The target is a BolA family transcriptional regulator from Enterobacterales.

Target sequence: MKNSEIQKLLMTSLPLDKVYVDSDDNHHFKIVAIGEIFNKLNYVQKQQLIYQPLAKYISDQTIHAVSIKTYTPKEWSYNKKLM

Starting antibody Fv, numbered sequentially along each chain: VH: QVQLQQSGPELVRPGVSVKISCKGSGYSLTSPLIHWVKQSHAESLEWIGVISPKSGLTNYNQKFKDKATMTVDISSSTAYLELARLTSEDSAIYYCARMNPYLPTQDYWGQGTLVTVSS VL: DIVMTQTPKFLLVSAGDKVTITCKASQSVMNYVTWYQQKPGQSPKLLIYYFFNRHTGVPDRFTGSGYGTDFTFTISTVQAEDLAVYFCQQNYDATYTFGGGTKVEIK

Predicted starting complex, target first:
């Protein structure tokens, strides 16, 4: 599965500002998702929210594993400032 | 107050196109996703597709891929659904619905637009 | 596509009765099921959504439960204003399939 396909799926499934997807092998993906939707969620809820649109592709082995990081736009802006 | 105001009813001949508008107010159109739903009769709801106003990305129900085109005009806070080459099977009420900016659910619906394709 | 089979199609009840509506998915949708109310001449209204309980302002007589393929929507003490068609919807995959609806009428 391509990085751009995962990006499109997430951006059309959830009200996100931005999604970054990186993978070396098109099976193991690093995902960064940015959106206000994360303001009111705990860690497990944030993971589940991003996992949900991907669940069937993980189940059918199209995606082998994902690493998910989530940020609000405020957190993302602050994180970039520290870098 | 969040509101989605749709364009008025359309009575059209077969073979033409129609473009339905959905104007959002009381919120920023750029954040929430906009879904479109067809209701052919009281017990027949079908999902047409979704558009992200911020990215312009779309996802269509395969059934509607060659029938429907979704667009957004950010400057007017208006989403559009265009239906091409209309037949009597396209006669229905068409709804726009907003996804909640904080929850992944459609929390506000437009009033619906009736499209009638005359024989 | 994931088929959502909703039963019953019709209920005639008295005010104060308990209403139970069932929705069965053709495959697991985990708990990604949403419930809508559509009153006569109105657009659908969100009642219950997945992972989270009732939508803001929805009375606590409306509840949903289930996991996997079997889902239940309940009105604990039905009121006259609850006359509507009720729909389930799966939000598990990007086909977003609706159930066939349940018309609830009050005597």
């Amino acid at each position: 599965m391509k990085n751009s396909e995962i990006q499109k799926l997430l951006m059309t499934s959830l009200p996100l500002d931005k999604v970054y997807v990186d993978s070396d092998d098109n099976h193991h993906f690093k995902i960064v998702a940015i959106g206000e939707i994360f303001n009111k969620l705990n860690y497990v809820q944030k993971q589940q929210l991003i996992y949900q649109p991907l669940a069937k592709y993980i189940s059918d082995q199209t995606i082998h594993a994902v690493s998910i990081k989530t940020y609000t736009p405020k957190e993302w802006s602050y994180n970039k400032k520290l870098m | 107050q969040v509101q989605l105001q749709q364009s008025g009813p359309e009575l059209v001949r077969p073979g033409v196109s129609v473009k339905i508008s959905c104007k959002g107010s009381g919120y920023s159109l750029t954040s929430p996703l906009i879904h479109w739903v067809k209701q052919s009769h009281a017990e027949s709801l079908e999902w047409i597709g979704v558009i992200s106003p911020k990215s312009g990305l779309t996802n269509y129900n395969q059934k509607f891929k060659d029938k429907a085109t979704m667009t957004v005009d950010i400057s007017s806070s208006t989403a559009y659904l265009e239906l091409a080459r209309l037949t009597s099977e396209d006669s229905a009420i068409y709804y726009c619905a907003r996804m909640n900016p904080y929850l992944p659910t459609q929390d506000y619906w437009g009033q619906g637009t009736l499209v009638t394709v005359s024989s | 596509d994931i088929v959502m089979t909703q039963t019953p199609k019709f209920l005639l009840v008295s005010a104060g009765d308990k209403v139970t509506i069932t929705c069965k998915a053709s495959q697991s949708v985990m708990n990604y099921v949403t419930w809508y109310q559509q009153k006569p001449g109105q657009s659908p209204k969100l009642l219950i959504y997945y992972f989270f309980n009732r939508h803001t302002g929805v009375p606590d007589r409306f509840t949903g439960s289930g996991y996997g393929t079997d889902f239940t929507f309940t009105i604990s003490t039905v009121q006259a204003e609850d006359l509507a068609v009720y729909f389930c919807q799966q939000n598990y995959d990007a086909t977003y399939t609706f159930g066939g609806g349940t018309k609830v009428e009050i005597k």

All structures and all gains or losses in binding described here are computed predictions, with no measurement to confirm them.

Round 1 makes the light-chain change Y96->E. Benchmarked against the starting design, which is the first baseline, the variant ranks lower for predicted binding. Y96, in CDR-L3, only grazes target S13, and the glutamate finds no lasting contact. Placing an unpartnered charge beside the interface may cost more than losing so light a touch. The tyrosine stays.

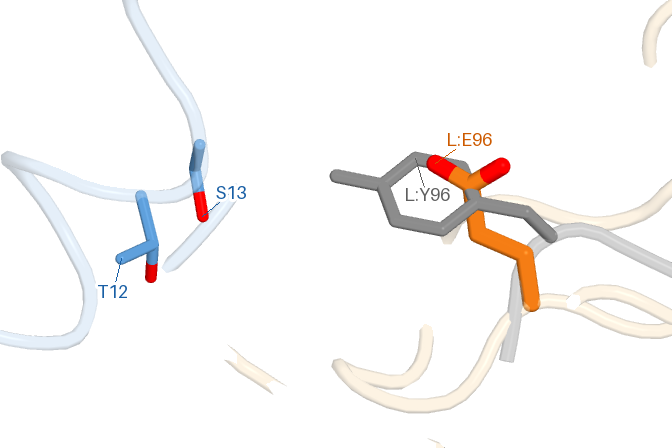
Light-chain Y96->E near target T12 and S13, with the old side chain in gray, the new one in orange and target residues in blue. Only one of the repeated predictions is pictured each time, with dashes for its possible hydrogen bonds; a bond that most other predictions lack is treated as absent in the text.

Round 2 combines heavy-chain K54->R and P101->Q with light-chain Y32->F. With these changes, predicted binding weakens. In CDR-H2, R54 keeps the lysine's salt bridge to target D17. In CDR-H3, Q101 brushes target P15 and I37 as the proline does, and also reaches E36. In CDR-L1, F32 still rests on target Q52. Elsewhere some packing is gained, while heavy-chain L33 loses target S13. No single change can be blamed, and none is kept.

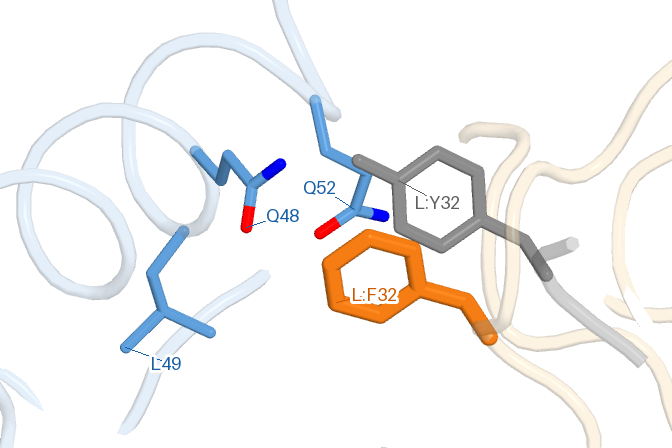
Light-chain Y32->F with target Q48, L49 and Q52.

Round 3 changes heavy-chain P104->R in CDR-H3. The variant is predicted to bind much more strongly. The proline packs against target L49, whereas the longer arginine hydrogen-bonds to the backbone of Q48 and lies against Q52. The rest of the loop also engages: heavy-chain P101 packs on target P15 and I37, and Y102 hydrogen-bonds to the I37 backbone. Light-chain F51 loses its contact with target Q48. The gain may owe as much to the loop reseating, once free of this proline's constraint, as to the arginine's own contacts. This variant becomes the baseline.

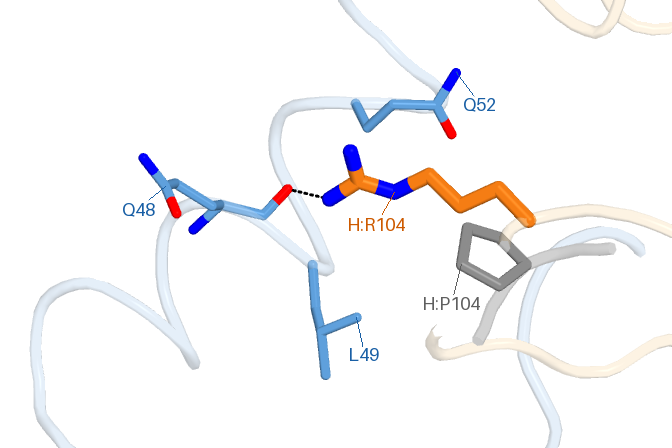
Heavy-chain P104->R with target Q48, L49 and Q52, the old binder overlaid on the new pose.

Round 4 changes light-chain N91->H in CDR-L3. Against the baseline, the variant ranks about equally for predicted binding. Both residues hydrogen-bond to target Q52 through their own backbone, which plausibly explains why the side chain matters little here. N91 is retained.

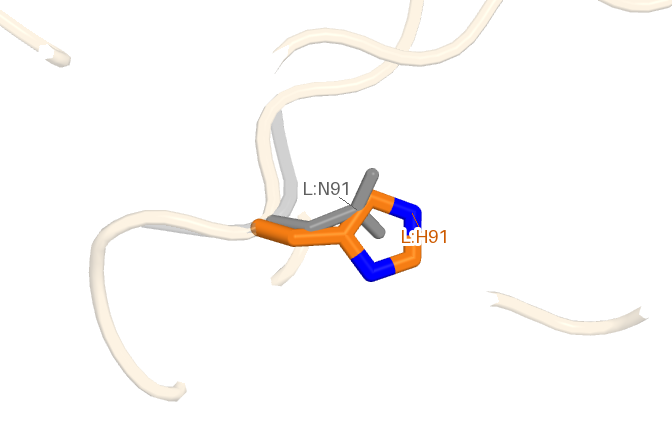
Light-chain N91->H, with no target residue close enough to be drawn.

Round 5 changes heavy-chain L57->R in CDR-H2. With arginine, modelled binding weakens. Both side chains pack on target M11, but the variant loses the hydrogen bonds from the heavy-chain T58 backbone to target K8 and from R104 to target Q48. A compact hydrophobic residue probably suits the methionine better than a long cation does, particularly with K8 nearby. The leucine stays.

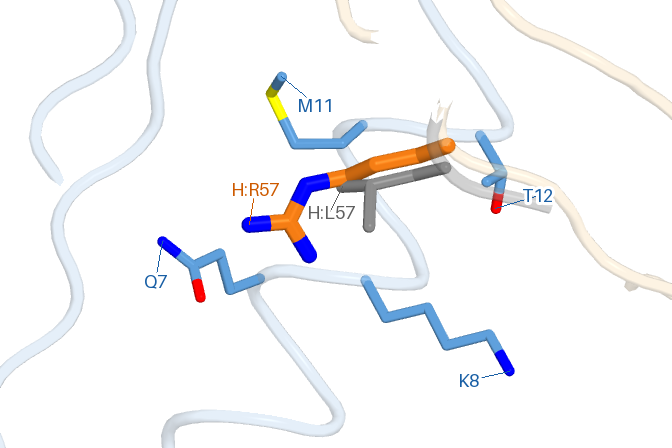
Heavy-chain L57->R with target Q7, K8, M11 and T12.

Round 6 changes heavy-chain L33->N in CDR-H1. The variant is expected to bind less strongly. Leucine packs along target T12, S13, L14 and P15, where a helix runs out into a loop. Asparagine instead hydrogen-bonds to the backbone of M11, T12 and L14. These bonds apparently fail to repay the lost packing and the cost of stripping water from an amide, so L33 remains.

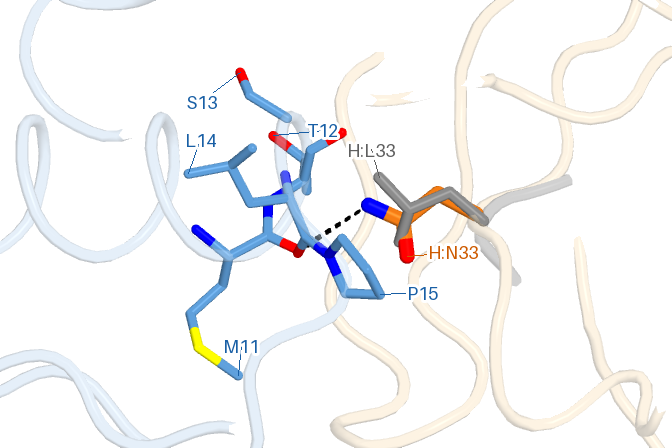
Heavy-chain L33->N with the target stretch from M11 to P15.

Round 7 changes heavy-chain V50->L in CDR-H2. Compared with the baseline, it ranks lower for predicted binding. Valine only skims target T12, while leucine packs against it, and heavy-chain K54 gains contact with target P15. However, heavy-chain N59 loses T12, and the hydrogen bonds from T58 to target K8 and from R104 to target Q48 disappear. The extra bulk may push neighboring residues off the target. The change is dropped.

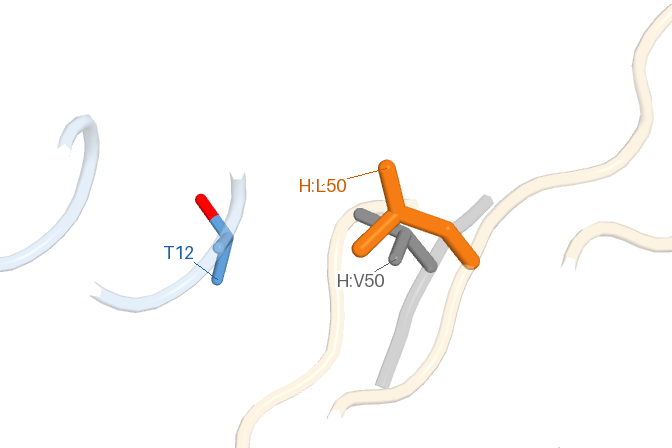
Heavy-chain V50->L beside target T12.

Round 8 combines heavy-chain K54->V, Y102->F and R104->Y. With this set, computed binding weakens. V54 still touches target D17 but cannot form a salt bridge. F102 keeps the packing on target I37, L41 and L49, without the hydrogen bond to the I37 backbone. Y104 lies on target P53, giving up the arginine's contacts with Q48 and Q52. Contact with target A55 also passes from light-chain Y92 to Y32. Each change removes a polar interaction, but their separate costs are unknown. The baseline stands.

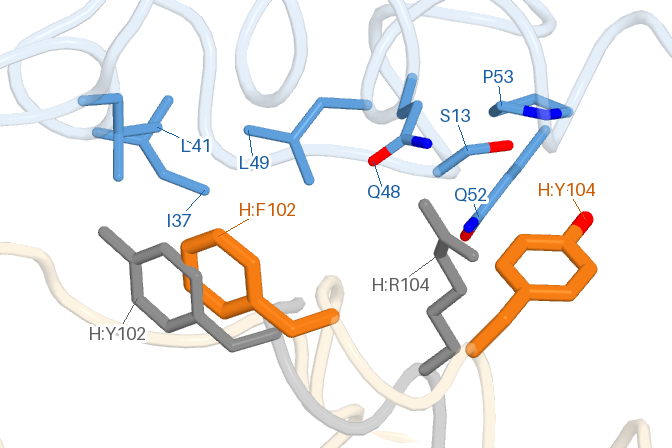
Heavy-chain Y102->F and R104->Y with target residues including I37, L41, Q48, L49, Q52 and P53.

Round 9 makes light-chain Y32->F on its own. The variant is predicted to bind less strongly. Either ring packs on target Q52, and the only contact lost lies elsewhere in the interface, between heavy-chain L33 and target P15. The contacts offer no clear reason why removing the hydroxyl hurts here. The baseline keeps its tyrosine.

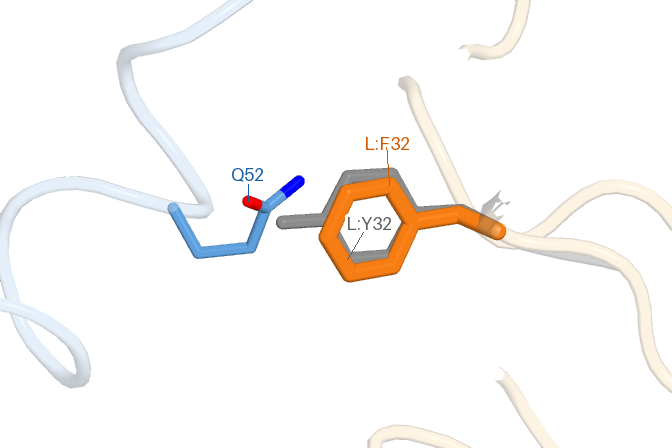
Light-chain Y32->F beside target Q52.

Round 10 makes heavy-chain Y102->F on its own. Benchmarked against the baseline, it ranks about the same for predicted binding. Phenylalanine covers the same hydrophobic patch of target I37, L41 and L49, but cannot hydrogen-bond to the I37 backbone. Heavy-chain L33 also loses target P15, and R104 loses its bond to target Q48. This suggests that the ring matters more than either hydrogen bond, and that Y102->F is unlikely to account alone for the drop in round 8. The baseline is unchanged.

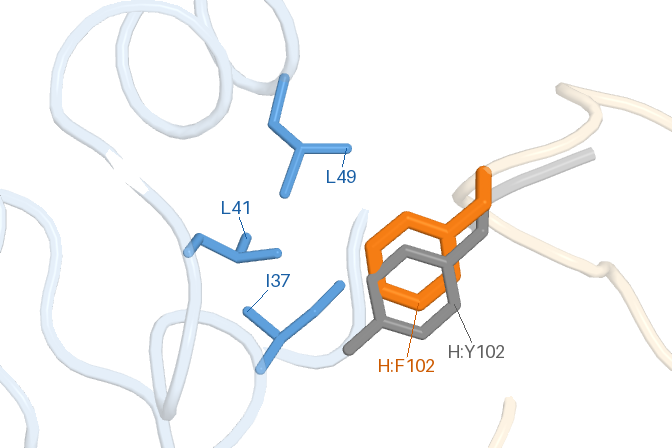
Heavy-chain Y102->F with target I37, L41 and L49.

Round 11 combines heavy-chain L57->R, N59->D and R104->M. With these changes, predicted binding weakens sharply. In the baseline, L57 packs on target M11, N59 on T12, and R104 engages Q48 and Q52. The variant cannot be placed reliably on the target, so its contacts are unknown. L57->R is unfavorable alone, but the larger loss here cannot be pinned on any one change. All are discarded.

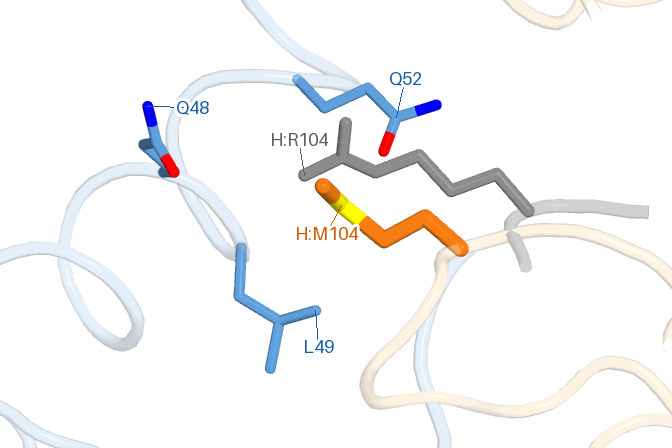
Heavy-chain R104->M with target Q48, L49 and Q52.

Round 12 changes heavy-chain L33->Q. The variant is expected to bind far less strongly. Where leucine packs along target T12 to P15, glutamine leaves the complex without a trustworthy pose. Together with round 6, this suggests that the site prefers a nonpolar side chain to an amide of either length. L33 stays.

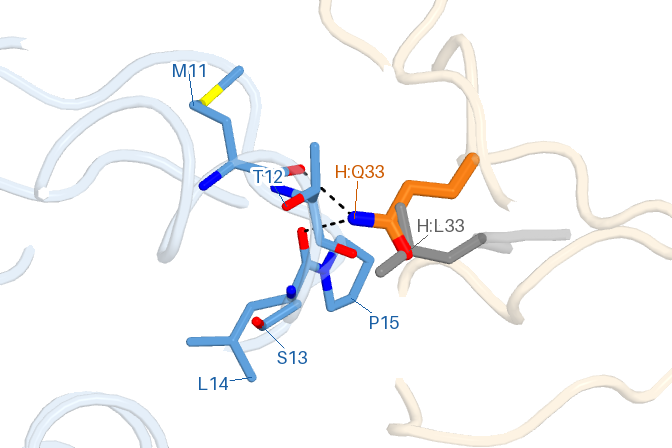
Heavy-chain L33->Q with the target stretch from M11 to P15.

Round 13 changes heavy-chain Y102->E. Set against the baseline, the variant ranks far lower for predicted binding. The tyrosine's hydrogen bond and its packing on target I37, L41 and L49 give way to a glancing contact with L41. Heavy-chain R104 picks up target L49, while light-chain D93 loses target K56. Since phenylalanine is tolerated, the likely cause is replacing a broad nonpolar ring with a carboxylate that is poorly suited to this patch. The change is rejected.

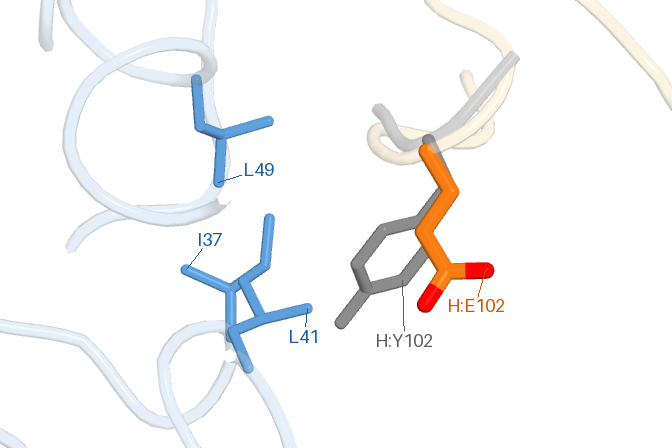
Heavy-chain Y102->E with target I37, L41 and L49.

Round 14 changes light-chain Y92->K in CDR-L3. With lysine, modelled binding weakens greatly. The tyrosine lies against A55 and K56 on a target helix. The lysine loses that packing and makes only a hydrogen bond from its backbone to target Q52, while neighboring light-chain D93 loses K56. Removing the flat ring and bringing a positive charge near K56 may both contribute. Y92 is retained.

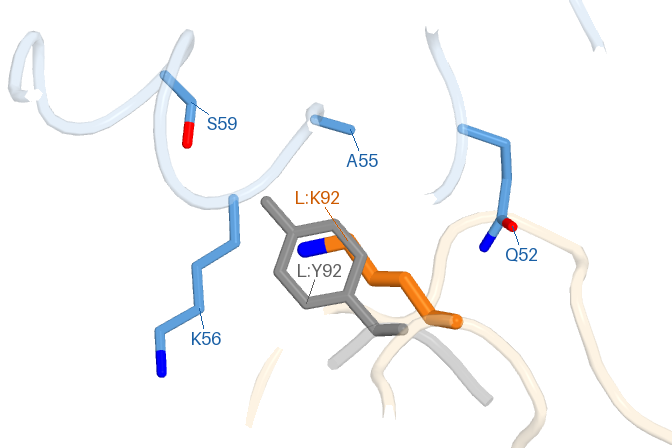
Light-chain Y92->K with target Q52, A55, K56 and S59.

Round 15 combines heavy-chain P32->Y and Y102->F with light-chain Y32->F. The variant is predicted to bind more strongly. In CDR-H1, the proline has no lasting target contact, and the new tyrosine just reaches target P15. Heavy-chain F102 keeps the hydrophobic patch without the hydrogen bond, and light-chain F32 trades packing on target Q52 for a faint touch on A55. Heavy-chain K54 gains target P15, but L33 loses T12, and the bonds to target K8 and Q48 go.

These contacts do not readily explain the gain. Alone, heavy-chain Y102->F is neutral and light-chain Y32->F unfavorable, which makes heavy-chain P32->Y a candidate. It is never tested separately, however, and the changes may act together. All three enter the baseline.

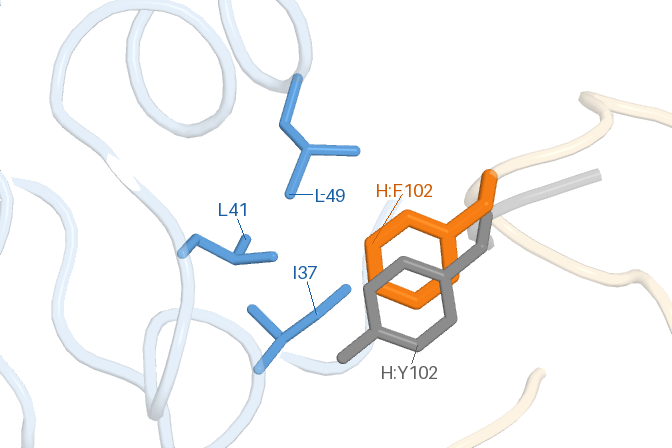
Heavy-chain Y102->F with target I37, L41 and L49.

Round 16 changes light-chain F51->A in CDR-L2. Benchmarked against the new baseline, the variant ranks higher for predicted binding. Neither side chain holds a lasting contact with the target. Heavy-chain L33 regains target T12, while K54 loses P15 and R104 loses Q52. Any benefit appears indirect, perhaps because removing an idle ring lets the antibody settle differently. The change is kept.

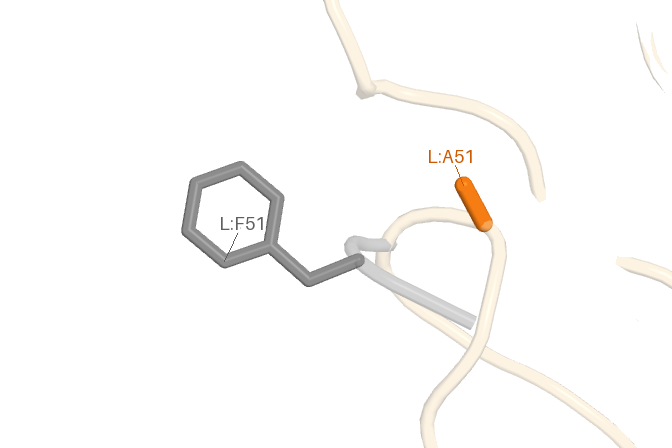
Light-chain F51->A, with no target residue near enough to be drawn.

The round 16 variant is the best design overall, with a confidently modelled interface and predicted binding far stronger than at the start. It carries heavy-chain P32->Y, Y102->F and P104->R, and light-chain Y32->F and F51->A.

Final sequence: VH: QVQLQQSGPELVRPGVSVKISCKGSGYSLTSYLIHWVKQSHAESLEWIGVISPKSGLTNYNQKFKDKATMTVDISSSTAYLELARLTSEDSAIYYCARMNPFLRTQDYWGQGTLVTVSS VL: DIVMTQTPKFLLVSAGDKVTITCKASQSVMNFVTWYQQKPGQSPKLLIYYAFNRHTGVPDRFTGSGYGTDFTFTISTVQAEDLAVYFCQQNYDATYTFGGGTKVEIK

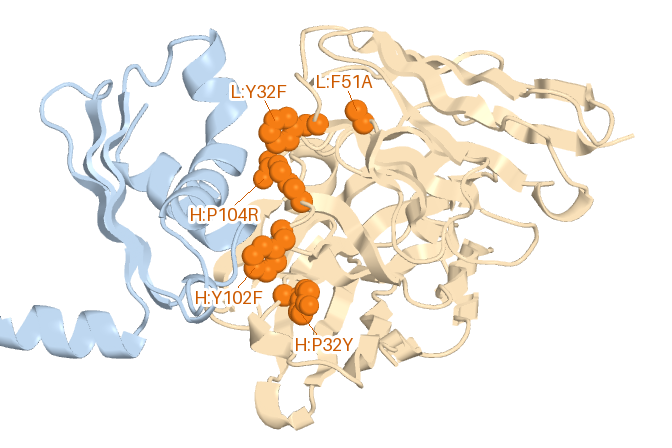
The final complex, with the target in pale blue, the binder in pale orange and side chains that differ from the start as orange spheres.

For this target, the predictions favor nonpolar packing at three main sites: leucine at heavy-chain 33 along target T12 to P15, an aromatic ring at heavy-chain 102 on target I37, L41 and L49, and tyrosine at light-chain 92 against target A55 and K56. In support, heavy-chain L57 covers target M11, N59 meets T12, P101 packs on P15 and I37, and K54 pairs with D17, although that salt bridge is never tested alone. Light-chain F32 rests on target Q52 and A55, Y50 hydrogen-bonds to Q52, and D93 lies against K56.

The predictions also favor arginine over proline at heavy-chain 104, possibly for its effect on the loop, since its direct contacts do not persist in the final model. Alanine is preferred to phenylalanine at light-chain 51, while heavy-chain Y32 and light-chain F32 are supported only in combination with heavy-chain F102. The predictions disfavor amides at heavy-chain 33, extra bulk at heavy-chain 50, and the charged replacements tried at heavy-chain 57 and 102 and light-chain 92 and 96. In these models, new hydrogen bonds do not make up for lost packing at the main sites.